Reshaping a minibinder for an actinomycete glutaredoxin

The binder covers a patch of glutaredoxin, from Actinomycetes, where several loops meet parts of two helices. This surface mixes acidic and basic side chains with a tryptophan and a few aliphatic groups. Every structure and outcome here is computed, and none comes from a binding measurement.

Target sequence: MGEIVLYGADWCGDCRRAKAWLREHEVPFTEVDVEHDDAARDRAVEIAGGRRNIPVIVLPDGQVLVEPTNVQLAAAVNG

Starting binder, 86 residues: DDHRDLNRAEVIAFLNELRDRERRRSVNSIMRILRLSRSDANRLYDELYPIVFEAIEARSSTFAPSRVQVLPAFRYLMLEQIKALA

Folding the sequences together gives this model.
């Protein structure tokens, strides 16, 4: 509800990088594993507008980032 | 353009390229973690590589990776295979 949701997988390097940034900047988030949950996988693709790319990051205001850089993530979080 | 999404054939081609390119790094990890000789580690790499290949190939049917995304996934999954044998 008031927390960032990150859809990702452990094998995904970009997912690990985004999580590391969020942790470093003390930004709380809920991680949703798309590797072992077909429903979560399908939700991530739907949220991303059909894109089959991860991570998909949803901000509390509903803004969606797909495969963001740390700069893009920072801008969204701090904006 | 290492950042563009790869189709399945391109993922397979890149994985085939990685077999030789990643051997030394993976063999060094096998030797260190499993305490094997270089000869035994090379043989084990030849057994683990197809497993990691198939794992990435299967995932590419669901998610469309770029080259810069395939390499870290290969390294992660290879390390997981090695650790599972420790």
């Amino acid at each position: 509800m008031g927390e960032i949701v990150l859809y990702g997988a452990d094998w995904c390097g970009d997912c690990r990088r985004a999580k590391a940034w969020l942790r470093e900047h003390e930004v709380p988030f809920t991680e949703v594993d798309v590797e072992h949950d077909d429903a979560a996988r399908d939700r991530a693709v739907e949220i991303a507008g059909g894109r089959r790319n991860i991570p998909v990051i949803v901000l509390p205001d509903g803004q969606v980032l797909v495969e963001p850089t740390n700069v893009q993530l920072a801008a969204a979080v701090n904006g | 353009d290492d950042h563009r999404d790869l189709n399945r054939a391109e993922v397979i081609a890149f994985l085939n390229e990685l077999r030789d390119r990643e051997r030394r790094r993976s063999v060094n990890s096998i030797m260190r973690i499993l305490r094997l000789s270089r000869s035994d580690a090379n043989r084990l790499y030849d057994e683990l590589y197809p497993i990691v290949f198939e794992a990435i190939e299967a995932r590419s049917s669901t998610f469309a990776p770029s080259r810069v995304q395939v390499l870290p996934a290969f390294r992660y999954l290879m390390l997981e295979q090695i650790k599972a044998l420790a």

On the target, the loops supply Asp10, Trp11, Val34, Glu35, Arg52, Asn53, Ile54 and Glu67, and the helices supply Gly13, Asp14, Arg16, Arg41, Asp42 and Val45. Each candidate carries one or two replacements in the binder and is compared with the template, the best design so far. The template stays the same unless a candidate scores above it.

What does Tyr76Lys do in the binder's third helix? It brings a large predicted loss. The tyrosine lies against the target's Asp10 and Trp11, whereas with lysine the binder cannot be placed reliably at all. A flexible, charged chain is probably a poor substitute for a broad ring beside the tryptophan.

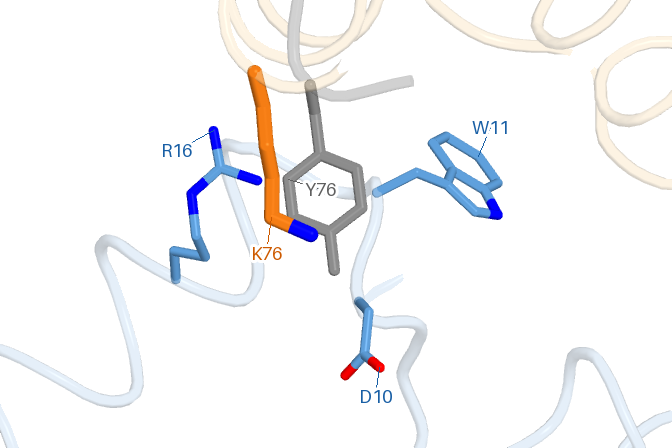
Tyr76Lys near the target's Asp10, Trp11 and Arg16, with the old side chain gray, the new one orange and target residues blue. Each close-up shows one of several predicted models, with close polar atoms joined by dashes; the text follows the consensus of the predictions, so the two can differ.

How does Pro72Asp, in the same helix, fare? It scores above the template and takes its place. Proline grazes the target's Arg16 and aspartate only brushes Gly13, while the binder's Phe63 loses its packing against Arg52. These contacts do not explain the gain. Removing a proline may ease the helix, or a negative charge may suit the neighborhood of Arg16.

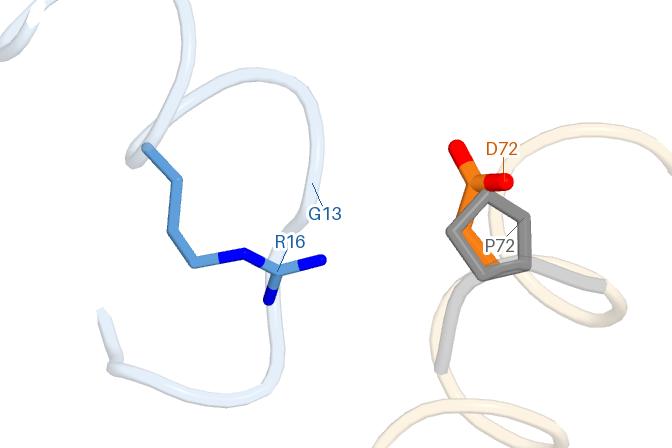
Pro72Asp with the target's Gly13 and Arg16.

What follows from Phe63Ala, in the loop between the binder's second and third helices? The predicted loss is large, and no dependable binding arrangement emerges. Phenylalanine nestles among the target's Trp11, Val34, Arg41 and Ile54. Alanine's methyl group could fill little of that largely nonpolar space, which suggests that the ring is an anchor.

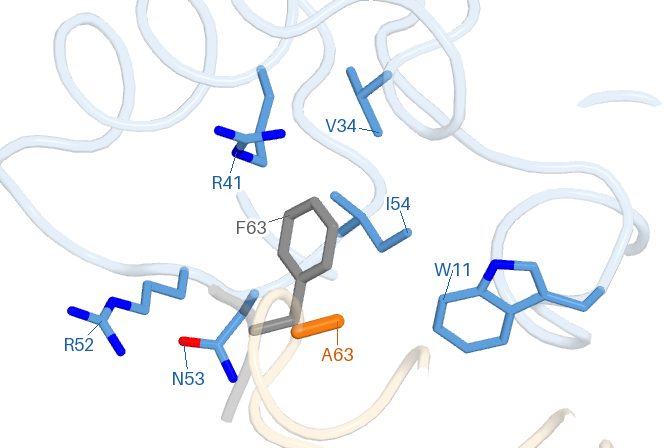
Phe63Ala among the target's Trp11, Val34, Arg41, Arg52, Asn53 and Ile54.

Where does Ala55Lys + Gln69His leave the design? It scores far below the template, and the model again cannot settle how the binder sits. Ala55, in the second helix, has no consistent contact with the target, while Gln69, in the third, hydrogen-bonds to the target's Asp14 and Glu67. Disturbing those bonds is a plausible cause, but the added lysine could also be responsible.

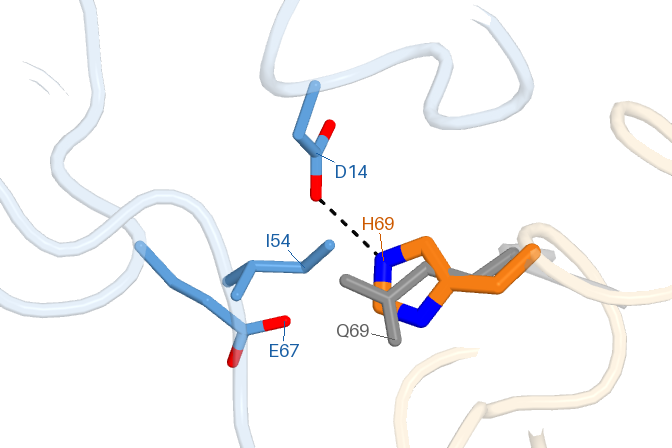
Gln69His with the target's Asp14, Ile54 and Glu67.

What comes of Asp5Tyr + Thr62Ile? The candidate scores level with the template and is not adopted. Asp5, in a binder loop, hydrogen-bonds to the target's Asn53 but lies near the like-charged Glu67. Tyrosine rests against both and hydrogen-bonds to Glu67 instead. At position 62, in the second helix, isoleucine keeps threonine's packing on the target's Arg41 and its backbone hydrogen bond to Arg52. Removing an apparent repulsion yields no net benefit in this pairing.

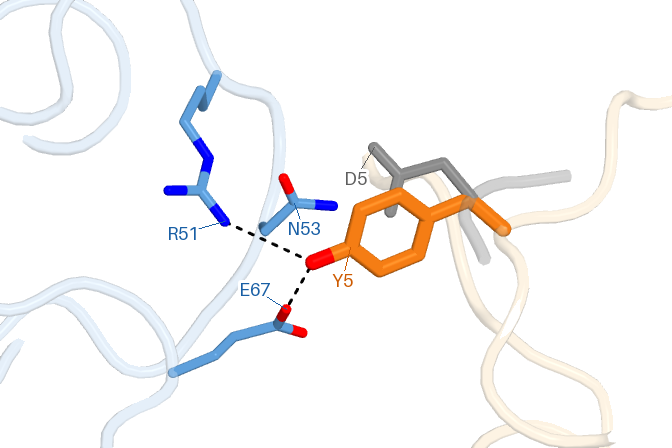
Asp5Tyr near the target's Arg51, Asn53 and Glu67.

How does the design respond to Asp72Arg? A large predicted loss results. Aspartate only skims the target's Gly13, whereas arginine forms a salt bridge with Asp14, so the contacts alone would suggest the opposite outcome. The long, positive side chain may be too bulky here, or poorly suited to the vicinity of the target's Arg16.

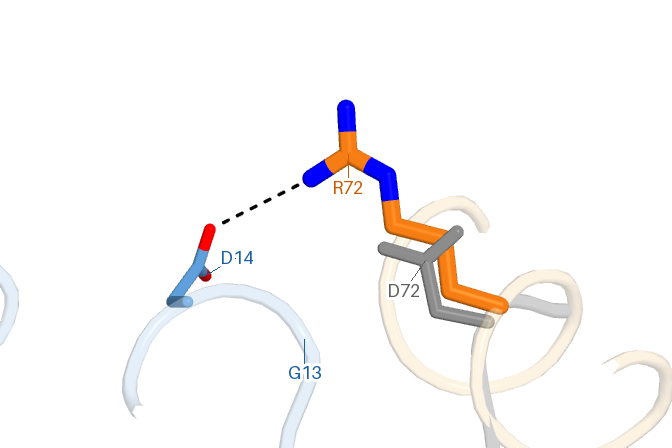
Asp72Arg with the target's Gly13 and Asp14.

What is the effect of Thr62Phe? It gives a predicted gain, and this candidate becomes the template. Threonine packs against the target's Arg41 and makes a backbone hydrogen bond to Arg52. Phenylalanine gives up that bond but spreads across Arg41, Val45 and Arg52. The wider coverage probably accounts for the gain, since a flat ring can lie against both a valine and the hydrocarbon stems of arginines.

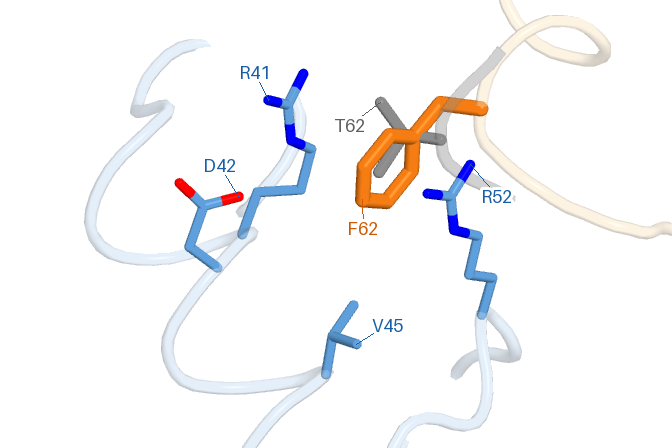
Thr62Phe with the target's Arg41, Asp42, Val45 and Arg52.

What happens with Arg59Ala, in the second helix? The prediction is essentially unchanged, so the template keeps arginine. Alanine still touches the target's Trp11 but loses the salt bridge to Glu35. Elsewhere, the binder's Phe63 regains contact with Arg52, and its Asp72 pairs with Arg16, hydrogen-bonds to the Gly13 backbone and no longer sits close to Asp14. Either the Glu35 bridge is worth little or these shifts make up for it.

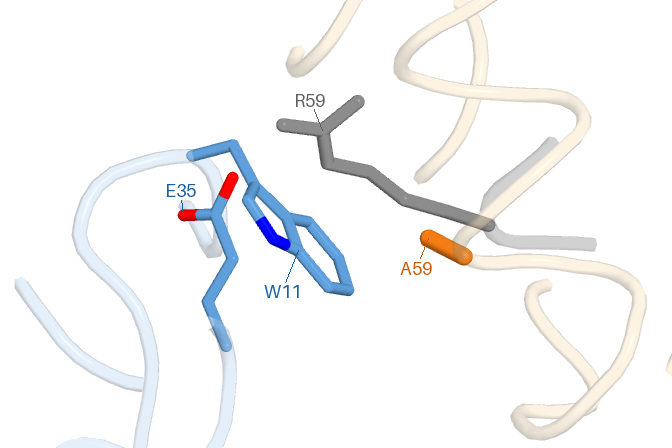
Arg59Ala with the target's Trp11 and Glu35.

How does Ser61Glu + Pro65Leu compare? It scores far above the template, and both replacements are carried forward. Position 61, in the second helix, makes only glancing contact with the target's Arg52 as either serine or glutamate. In the following loop, Pro65 has no lasting contact, while leucine settles against the target's Trp11. Extra nonpolar packing on the tryptophan is an appealing explanation, although this pair cannot apportion the credit.

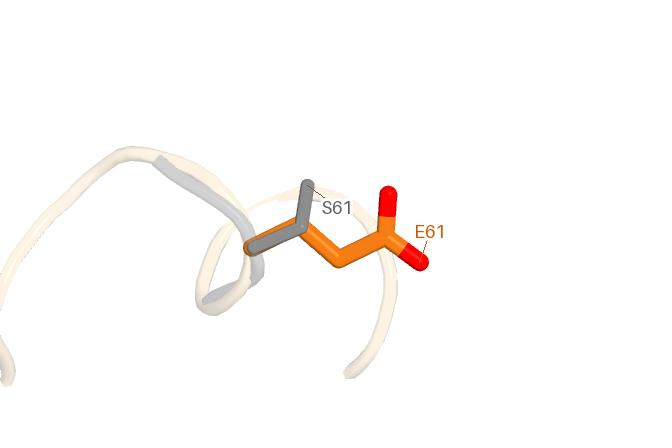
Ser61Glu, with no target residue near enough to be drawn.

What does Ala64Ser do in that loop? It produces neither a predicted gain nor a loss, and alanine stays. Both residues make a backbone-to-backbone hydrogen bond with the target's Arg52, and the serine variant adds a backbone hydrogen bond to Asn53. The position seems to work mainly through its main chain, which either small residue can present.

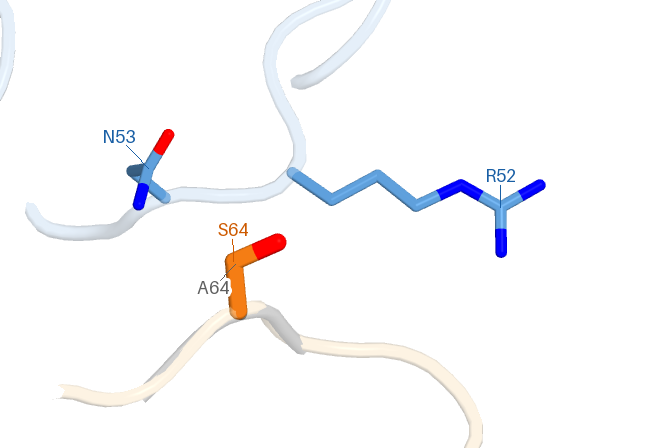
Ala64Ser with the target's Arg52 and Asn53.

What is the result of Tyr76Arg? The candidate falls far below the template. Tyrosine now lies against the target's Asp10, Trp11 and Arg16. Arginine keeps only the contact with Arg16, putting two positive charges side by side. Together with the lysine result, this suggests a penalty both for uncovering Trp11 and for bringing positive charge here.

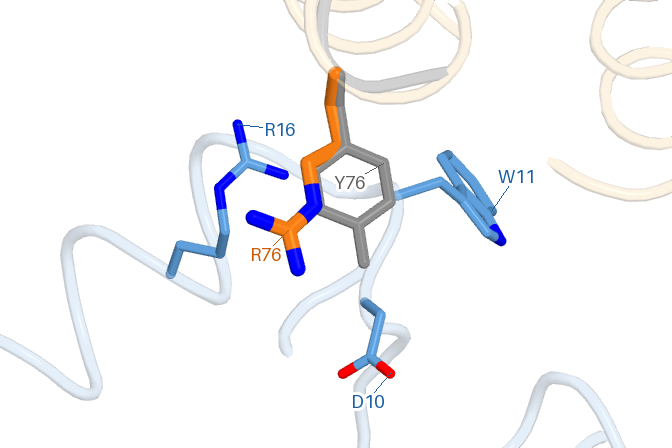
Tyr76Arg with the target's Asp10, Trp11 and Arg16.

And how does Ala64Gln + Tyr76Glu fare? The pair brings a predicted loss. Gln64 preserves the backbone bond with the target's Arg52, packs against that residue and adds a backbone hydrogen bond to Asn53. Glu76 forms a salt bridge with Arg16 but lets go of Asp10 and Trp11. The new ion pair may fail to repay the lost ring packing, though the glutamine's share is unknown.

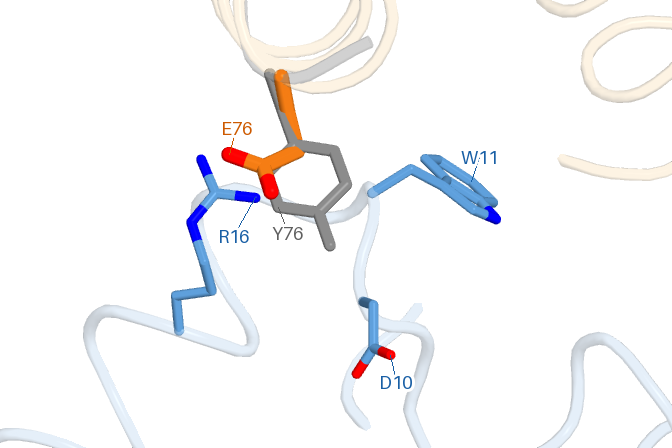
Tyr76Glu with the target's Asp10, Trp11 and Arg16.

What changes with Phe63Met? It scores below the template. Methionine holds on to the target's Arg41 and Ile54 and reaches Arg52, but loses Trp11 and Val34. The binder's neighboring Phe62 also slips off Val45 and Arg52. Being nonpolar is apparently not enough at position 63, where the rigid ring may both fill the site and steady its neighbor.

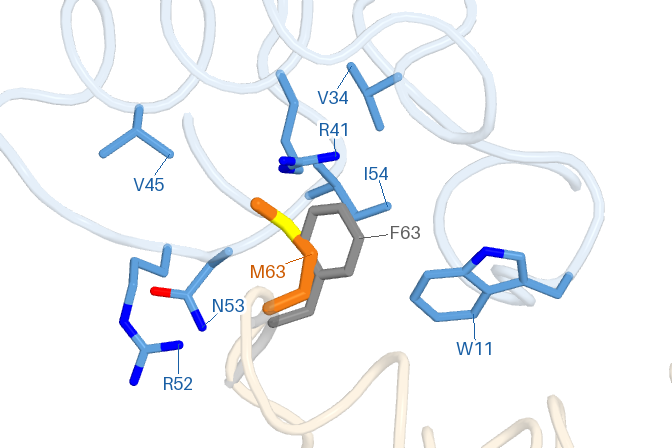
Phe63Met among the target's Trp11, Val34, Arg41, Val45, Arg52, Asn53 and Ile54.

Where does Phe62Val + Tyr76Ile land? It comes out about even with the template, which is retained. Val62 keeps the target's Arg41 and trades packing on Val45 and Arg52 for a backbone hydrogen bond to Arg52. Ile76 loses Asp10 but still covers Trp11 and Arg16, and the binder's Glu80 gains a salt bridge to Arg16. Nonpolar contact with Trp11 may thus matter more than aromaticity at position 76, although the separate effects could offset one another.

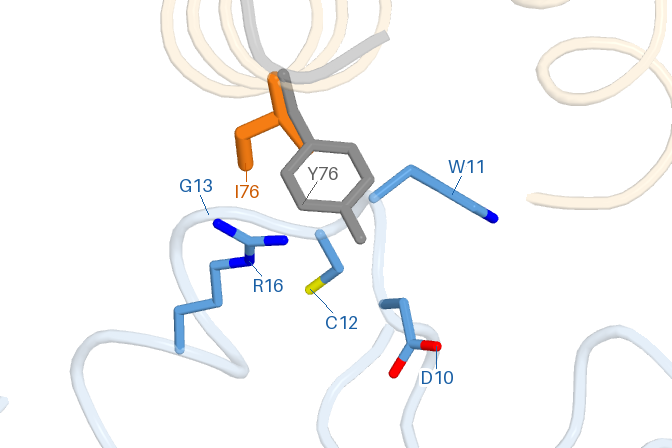
Tyr76Ile with the target's Asp10, Trp11, Cys12, Gly13 and Arg16.

What does Glu61Ile do? There is no appreciable predicted change, and glutamate remains. It only grazes the target's Arg52, while isoleucine hydrogen-bonds to that residue through the backbone. Tolerance of such different side chains suggests that the charge at position 61 is not what drove the earlier large gain.

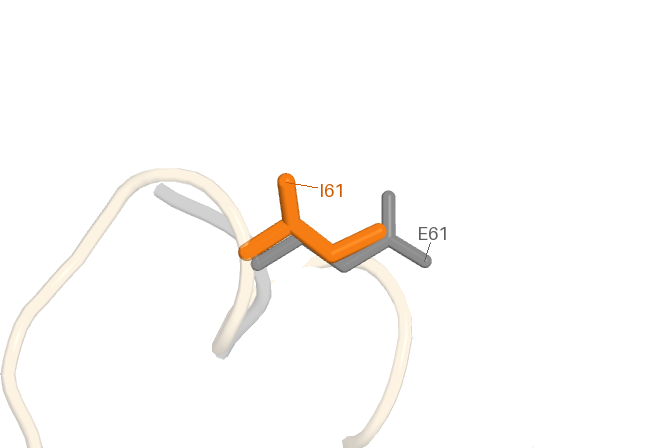
Glu61Ile, with no target residue within drawing range.

What comes of Phe62Ser + Gln69His? The predicted loss is large. Ser62 loses packing on the target's Arg41, Val45 and Arg52, leaving a backbone hydrogen bond to Arg52. His69 bonds to Asp14 but no longer to Glu67. The binder's Phe63 and Ala64 gain contacts with Arg52, and its Asp72 is no longer close to Asp14, but these shifts do not rescue the design. Both candidates containing His69 do badly, which casts suspicion on it, yet neither tests it alone.

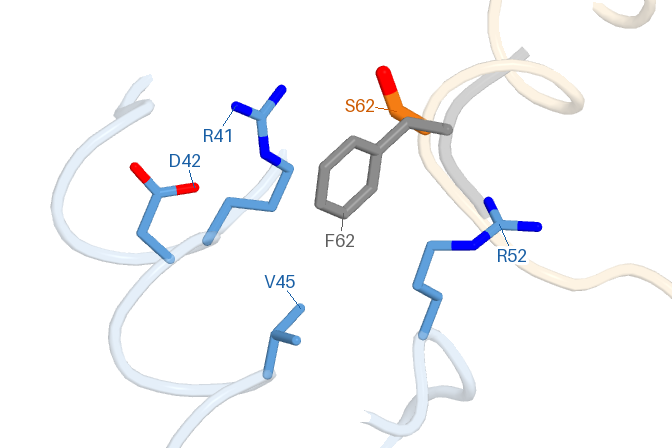
Phe62Ser with the target's Arg41, Asp42, Val45 and Arg52.

How does Leu65Gln compare? It scores below the template. Leucine packs against the target's Trp11, which the polar glutamine scarcely reaches. The loss occurs even though the binder's Asp72 moves clear of Asp14 and trades its packing on Gly13 for a hydrogen bond to that residue's backbone and a salt bridge with Arg16. This single replacement supports the inference that leucine contributes to the gain seen with Ser61Glu + Pro65Leu.

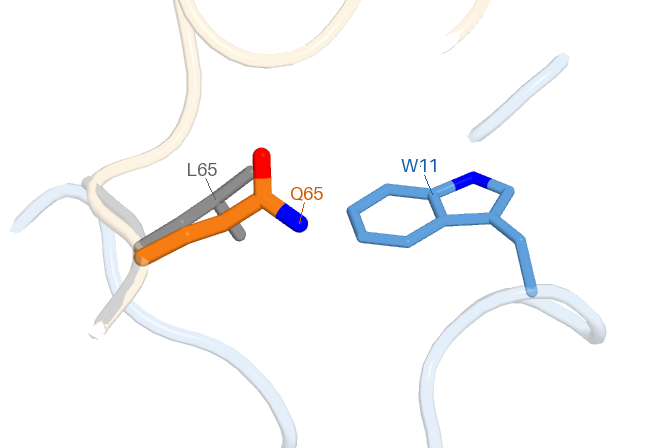
Leu65Gln beside the target's Trp11.

What is the effect of Tyr76Asn? It leads to a predicted loss. Asparagine still touches the target's Trp11 and Arg16 and hydrogen-bonds to Arg16 and the Trp11 backbone, but it loses Asp10. A small polar group probably buries less of the tryptophan than tyrosine or isoleucine does, and its new bonds must compete with water.

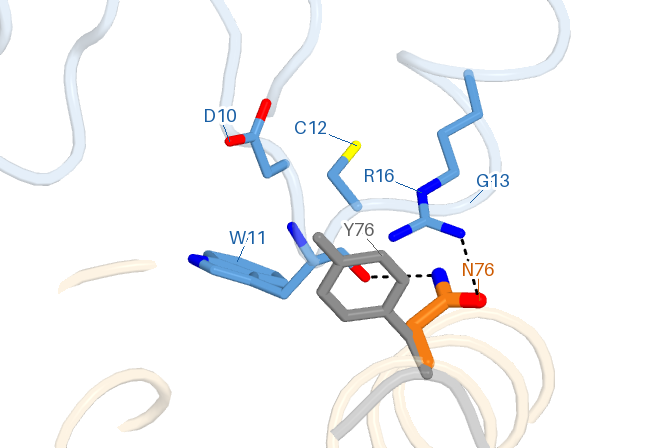
Tyr76Asn with the target's Asp10, Trp11, Cys12, Gly13 and Arg16.

The best design overall carries Ser61Glu + Thr62Phe + Pro65Leu + Pro72Asp. It scores far above the starting binder, and its interface is predicted with confidence.

Final binder: DDHRDLNRAEVIAFLNELRDRERRRSVNSIMRILRLSRSDANRLYDELYPIVFEAIEARSEFFALSRVQVLDAFRYLMLEQIKALA

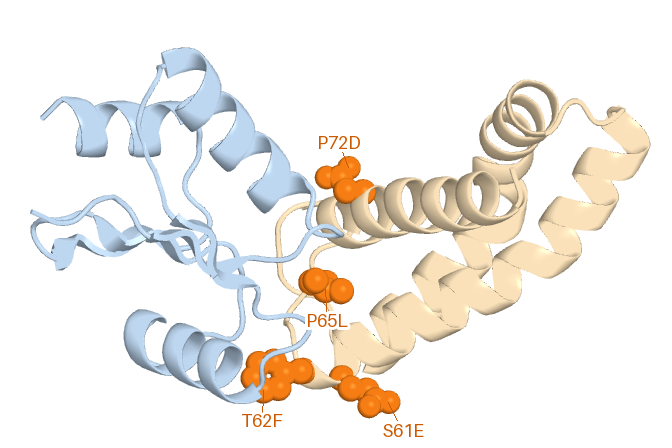
The whole final complex, with the target pale blue, the binder pale orange and side chains that differ from the start as orange spheres.

Above all, the predictions favor nonpolar cover around the target's Trp11, which the binder's Arg59, Phe63, Leu65, Tyr76 and Leu77 all touch. They favor phenylalanine at position 63, reaching Val34, Arg41 and Ile54 as well, leucine at 65, and a sizable, uncharged side chain at 76, either tyrosine or possibly isoleucine. Phenylalanine at 62, spread over Arg41, Val45 and Arg52, is preferred to threonine, though valine is tolerated in one pairing.

Among the polar contacts, the predictions support keeping the backbone bond from position 64 to the target's Arg52, aspartate at 72 and, less certainly, Gln69 bridging Asp14 and Glu67. Positions 59 and 61 appear more forgiving. The changes to avoid are positive charge at 72 or 76, alanine or methionine at 63, and polar substitutes at 65 or 76. On this surface, an added salt bridge or hydrogen bond is not predicted to make up for lost packing against Trp11.